Interviewer: How does a nanobody grip a surface that mixes greasy side chains with polar groups and exposed backbone, all of which must give up water to be buried? That is the problem posed by this site on a phage tail assembly chaperone protein (E, or 41 or 14) from Aureimonas phyllosphaerae.

The target sequence is MRIDFTRTLQSINGVPLALEVNEDGTVKTPATLGSVATTAVMAPRVVNGETQAASGPEALRALSLSLRIYEATEPLEITAEDVVYLKERIAEHWTLPIVVGRAWQMLEGA

The starting nanobody is QVQLVESGGGLVQPGRSLRLSCAASGYPIRGSLVAWYRQAPGKQRELVASIELATYIYYADSVKGRFTISRDNGKNTVYLQMNSLKPEDTAVYYCNVQKGNYWGQGTQVTVSS

Designer: It needs both close packing and well-placed hydrogen bonds. All structures and binding changes here are computed, not measured. Numbering runs sequentially along each chain, with no antibody scheme.

Interviewer: Take P28V+Y56V+I57T in the binder. What do the old residues touch?

Designer: P28 in CDR1 rests on target A43 and P44. In CDR2, Y56 covers target L17, L96 and I98, while I57 has no steady contact. Predicted binding is stronger, and this becomes the working design. V28 keeps P44, V56 keeps L17 and I98, and T57 stays clear. Binder G26 gains a backbone hydrogen bond to target T51, so CDR1 may be resettling, but no single swap can take the credit.

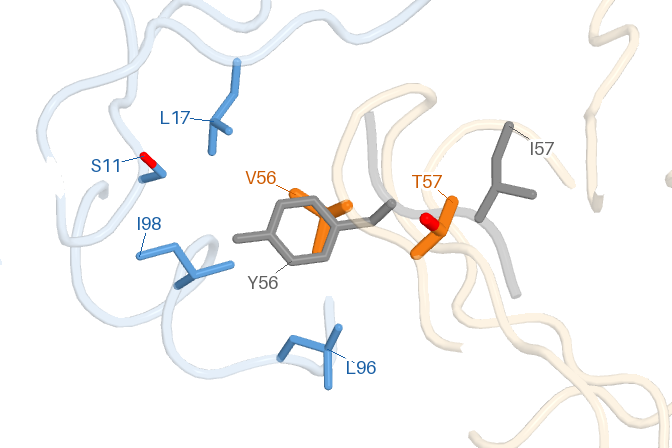
Y56V and I57T near target L17, L96 and I98, with old side chains gray, new ones orange and target residues blue. In every panel, a dashed line is a polar contact in that particular model; only those that persist from model to model count as bonds in the text.

Interviewer: What about R30N+E52Y+T55F?

Designer: R30 in CDR1 forms a salt bridge with target E20 and hydrogen bonds to T39 and H93. In CDR2, E52 hydrogen bonds to target T95 and the backbone of T95 and L96, and T55 to the backbone of A18. This is a far poorer predicted binder, with no reliable bound structure. Disrupting so many polar contacts is a plausible cause.

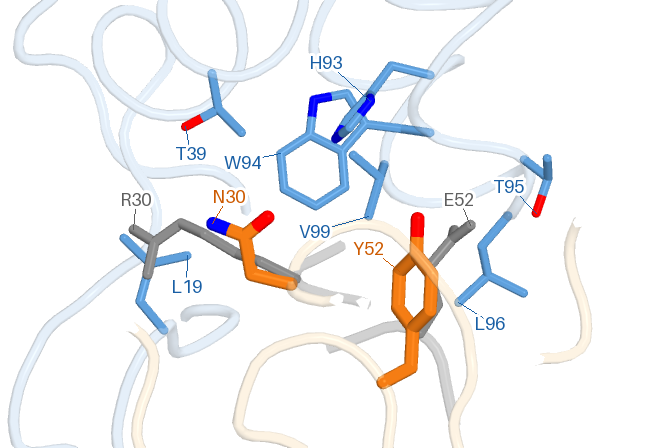
E52Y and R30N with target L19, T39, H93, T95 and L96.

Interviewer: And T55F by itself?

Designer: T55 lies against target A18 and bonds to its backbone. The swap is predicted to weaken binding sharply, and the complex cannot be placed with confidence. Phenylalanine has no hydroxyl and may be too bulky here. Since it suffices for a large loss, the previous design says little about positions 30 and 52.

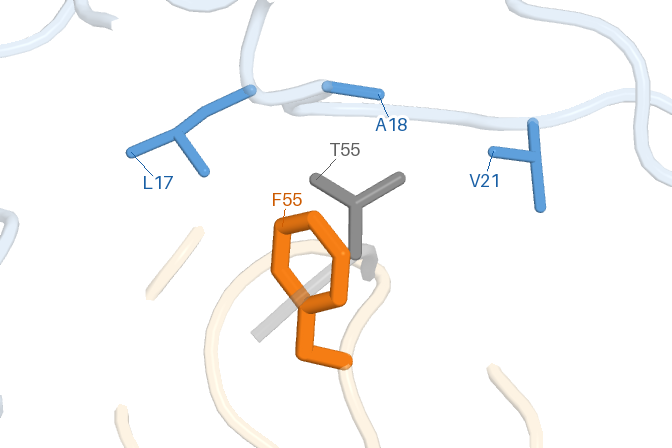
T55F beside target L17, A18 and V21.

Interviewer: How does V28R+N101D fare?

Designer: V28 touches target P44, and N101 in CDR3 has no regular partner. The pair is computed to be favorable and joins the working design. Neither new residue holds a steady contact. Binder E52 gains target V99 and binder K99 gains H93, while other contacts vanish, so the contacts don't explain the gain.

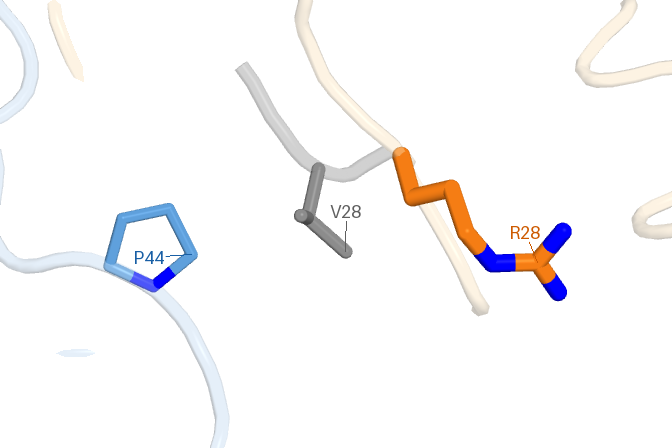
V28R near target P44.

Interviewer: Suppose V56Y restores the original tyrosine.

Designer: V56 sits on target L17 and I98. Predicted binding is much weaker, with no trustworthy pose, so valine stays. Tyrosine fitted in the starting design, which suggests that its fit depends on the rest of the binder.

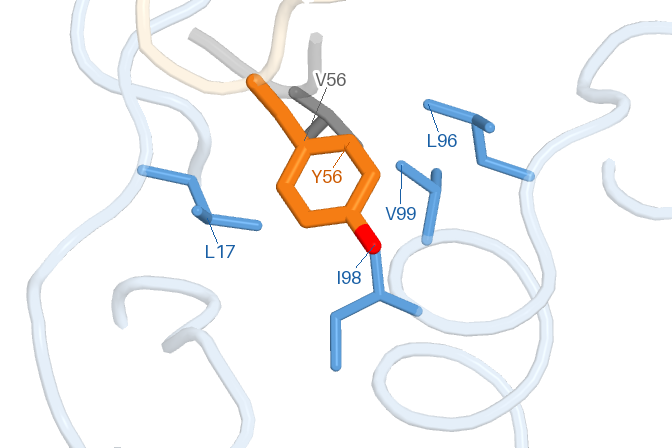
V56Y among target L17, L96, I98 and V99.

Interviewer: What happens with S32V+A54L+Q98K?

Designer: S32 in CDR1 grazes target H93 and W94. A54 in CDR2 pairs backbone to backbone with target A18 and rests on E20 and V21. Q98 in CDR3 hydrogen bonds to target T95. The combination is predicted to be very harmful, leaving the binding mode unresolved. Leucine might crowd the backbone pairing, though either other swap could be responsible.

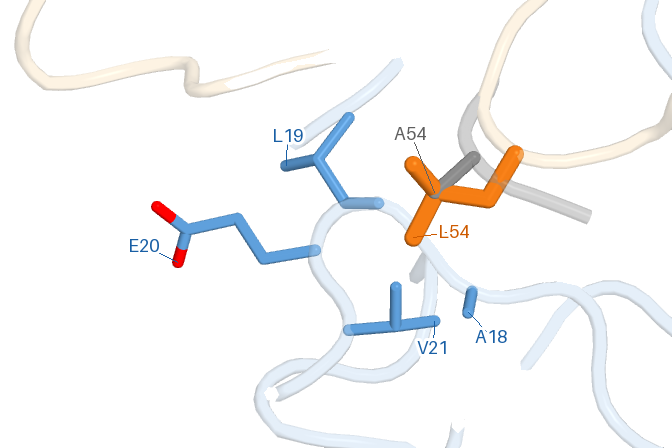
A54L alongside target A18, L19, E20 and V21.

Interviewer: And V56Y+Y58T+Q98L?

Designer: V56 is still on target L17 and I98, Q98 bonds to target T95, and Y58 in CDR2 has no steady contact. This is a better predicted binder, and all three swaps carry forward. Y56 covers target L17 and L96, and L98 reaches P44 and V46, a nonpolar patch that should suit leucine. Binder Y27 gains packing on target A43 and P44, and binder S32 a hydrogen bond to H93. V56Y alone was unfavorable, so one or both companions apparently change what position 56 accepts.

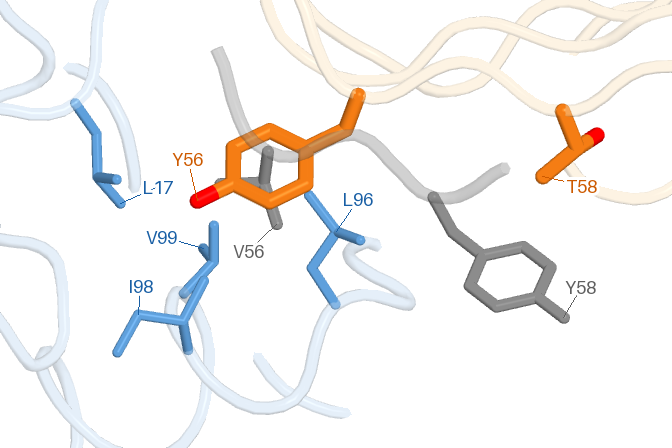
V56Y and Y58T with target L17, L96, I98 and V99.

Interviewer: What does Y27R do?

Designer: Y27 in CDR1 lies across target A43 and P44 and hydrogen bonds to H93. The swap is computed to be strongly unfavorable, and no convincing complex emerges. Arginine can make hydrogen bonds, but its flexible, charged chain probably cannot replace a ring against proline.

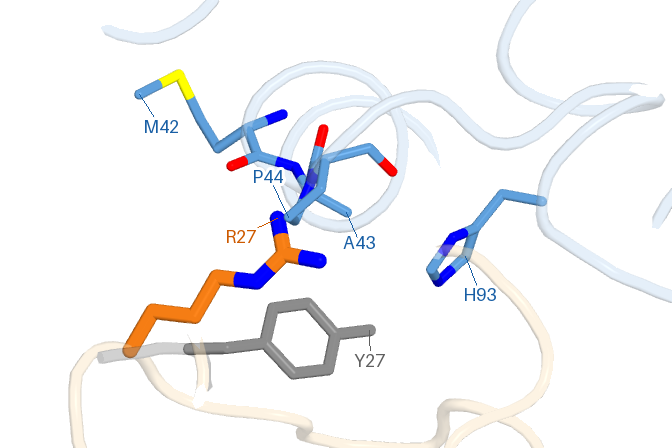
Y27R overlaid on the earlier design's pose, with target A43, P44 and H93.

Interviewer: Consider S32A+A54E+Y56G.

Designer: S32 bonds to target H93, A54 nestles against A18, E20 and V21, and Y56 covers L17 and L96. Predicted binding becomes far weaker, without a dependable pose. Each swap has a possible cost: a lost hydroxyl, a negative charge beside target E20, and an uncovered hydrophobic patch.

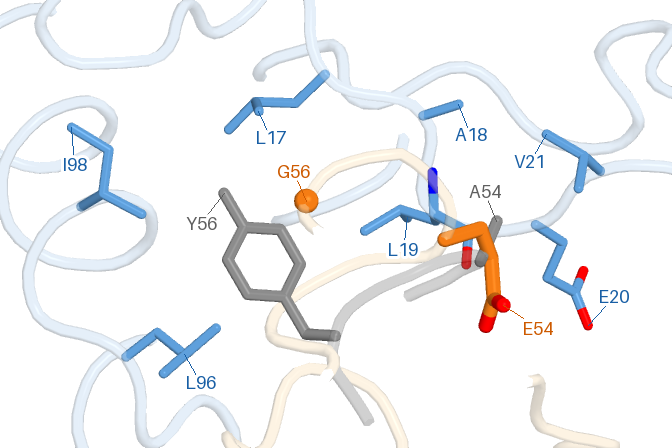
A54E and Y56G with target L17, A18, E20, V21 and L96.

Interviewer: How about Y27W?

Designer: Again the tyrosine starts on target A43 and P44, bonded to H93. Tryptophan is predicted to weaken binding greatly, and the nanobody's placement becomes uncertain. An aromatic ring is apparently not enough. Together with Y27R, this suggests that tyrosine's particular shape and hydroxyl suit the spot.

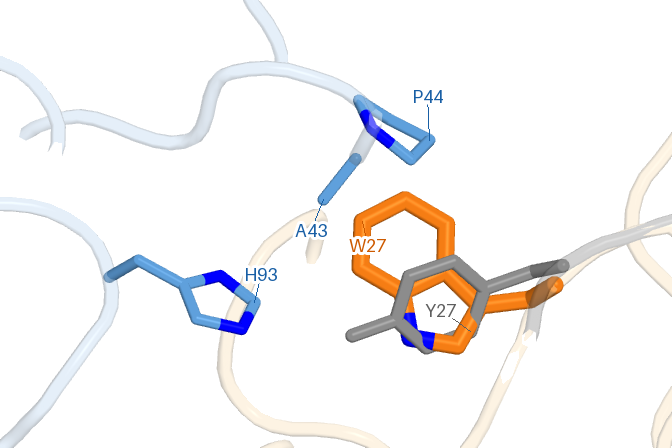
Y27W superposed on the earlier design's pose, near target A43, P44 and H93.

Interviewer: What comes of Y27L+Y56I+D101H?

Designer: Y27 contacts target A43, P44 and H93, and Y56 contacts L17 and L96. In the working design, D101 touches target V46 and hydrogen bonds to T51 and its backbone. The result is a much poorer predicted binder. L27 retains only A43, I56 only L96, and H101 only V46. The interface thins at all three places, so blame cannot be assigned to one.

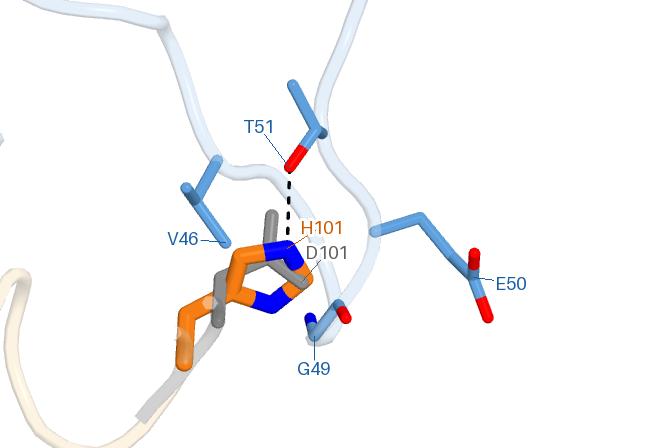
D101H near target V46, G49, E50 and T51.

Interviewer: And G31V+Y56L+Y102H?

Designer: G31 in CDR1 only brushes target L19 and W94, Y56 rests on L17 and L96, and Y102 in CDR3 meets P44. Predicted binding is weaker, so the swaps are dropped. V31 packs against L19 and W94, and L56 keeps both partners, but H102 merely skims target G49, E50 and T51. Binder E52 loses a hydrogen bond to target T95, and binder L53 loses L96. The added packing may come at the expense of CDR2's fit.

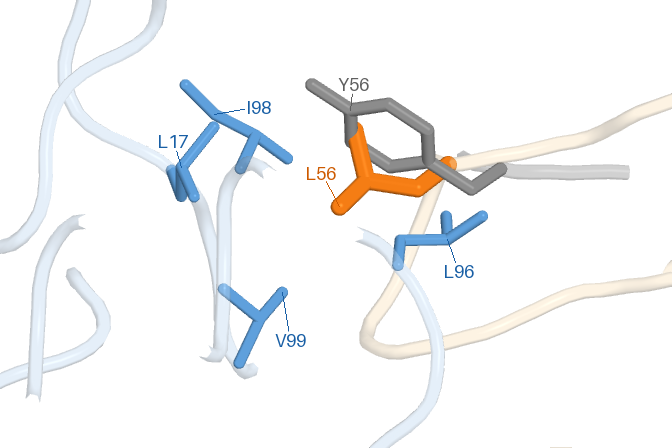
Y56L among target L17, L96, I98 and V99.

Interviewer: Where does T55D+L98Q+D101N lead?

Designer: T55 now touches target V21, L98 covers P44 and V46, and D101 contacts V46 and T51. These swaps are predicted to be severely harmful, with no credible bound arrangement. Putting a charge by V21 and a polar amide on the P44 patch could both cost hydrophobic contact, though Q98 and N101 were tolerated in earlier surroundings.

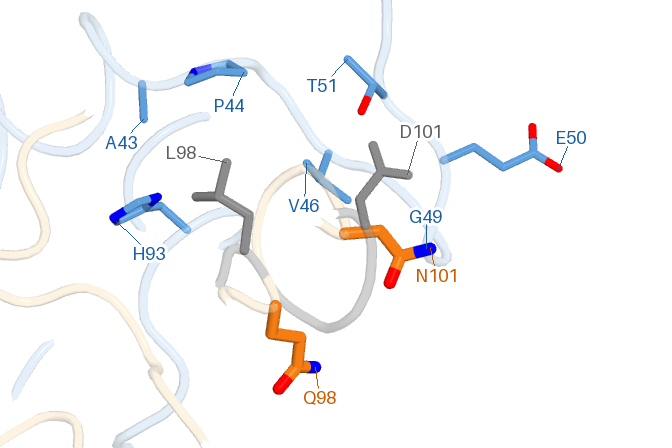
D101N and L98Q laid onto the earlier design's pose, with target P44, V46 and T51.

Interviewer: What of Y27A+G31S+L98I?

Designer: Y27 spans target A43, P44 and H93, G31 is barely within reach of L19 and W94, and L98 lies on P44 and V46. The set is computed to be highly unfavorable and yields no well-defined complex. Losing the tyrosine is a likely contributor, given the single swaps there, but the other two are not cleared.

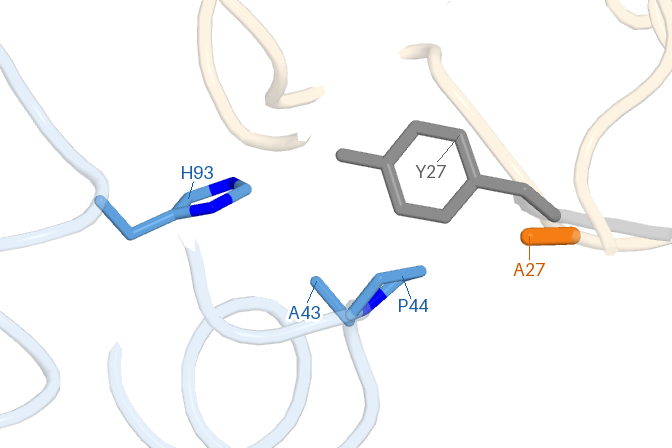
Y27A placed on the earlier design's pose, beside target A43, P44 and H93.

Interviewer: How does D101I behave alone?

Designer: D101 touches target V46 and bonds to both the side chain and backbone of T51. The swap is predicted to strengthen binding and enters the working design. I101 packs on target V46 and G49, giving up those hydrogen bonds, and binder Y102 leaves target P44. Nonpolar packing may be worth more here than bonds that water could supply, and removing a negative charge near target E50 might also help.

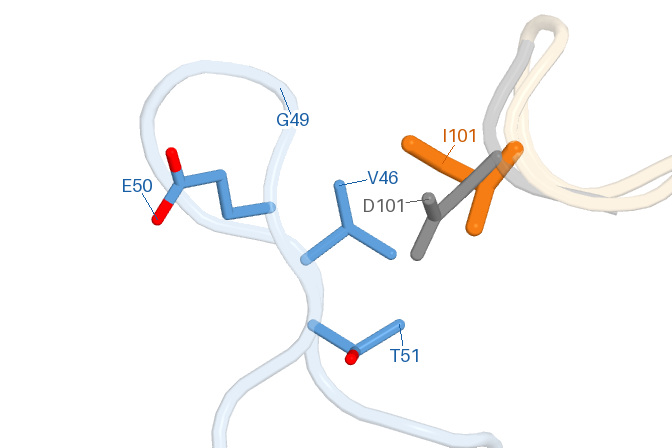
D101I against target V46, G49, E50 and T51.

Interviewer: And L53A+L98I?

Designer: L53 in CDR2 sits among target L17, W94, L96 and V99, while L98 covers P44 and V46. Predicted binding is far weaker, and no pose stands out as reliable. Alanine probably leaves a gap in the hydrophobic cluster. However, isoleucine branches closer to the backbone than leucine does, and it may also fit poorly at 98.

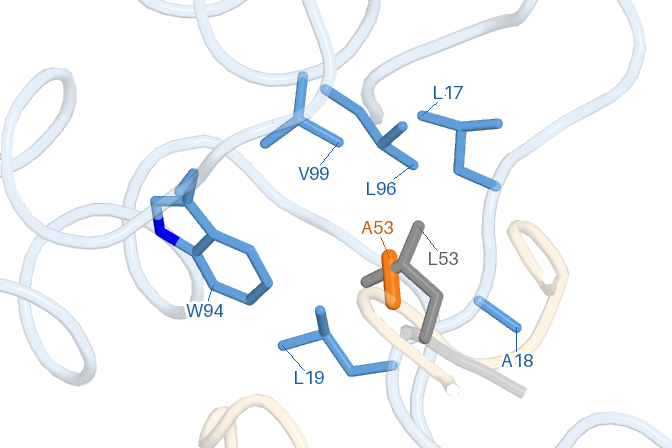
L53A with target L17, W94, L96 and V99.

Interviewer: Which design is best overall?

Designer: The working design after D101I, a far better predicted binder than the start, with a confidently modelled interface. Its net swaps are P28R+I57T+Y58T+Q98L+N101I.

Its sequence is QVQLVESGGGLVQPGRSLRLSCAASGYRIRGSLVAWYRQAPGKQRELVASIELATYTTYADSVKGRFTISRDNGKNTVYLQMNSLKPEDTAVYYCNVLKGIYWGQGTQVTVSS

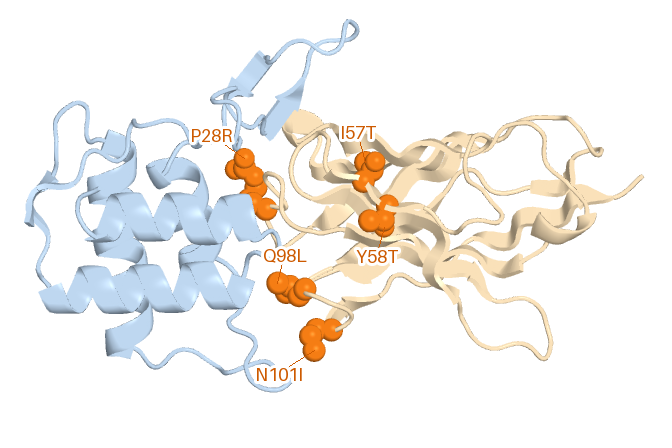
The whole final complex, with the target pale blue, the binder pale orange and side chains that differ from the start as orange spheres.

Interviewer: So what does this target want from a binder?

Designer: The predictions favor covering two hydrophobic areas. Binder L53 and Y56 share the target's L17, W94, L96, I98 and V99 cluster, although the choice at 56 depends on context. Binder Y27, L98 and I101 cover the target's A43, P44, V46 and G49. Single swaps support tyrosine at 27 and isoleucine over aspartate at 101.

Around these, the modelled interface keeps polar anchors: binder E52 to target T95 and L96, R30 to T39, S32 to H93, K99 to the E92 backbone and framework N73 to the L19 backbone. Small residues appear to suit binder positions 54 and 55, where A54 pairs with the backbone of target A18.

The predictions argue against arginine or tryptophan at 27 and phenylalanine at 55. Less certainly, since these swaps come only in combinations, they discourage shrinking L53, enlarging A54 or replacing L98.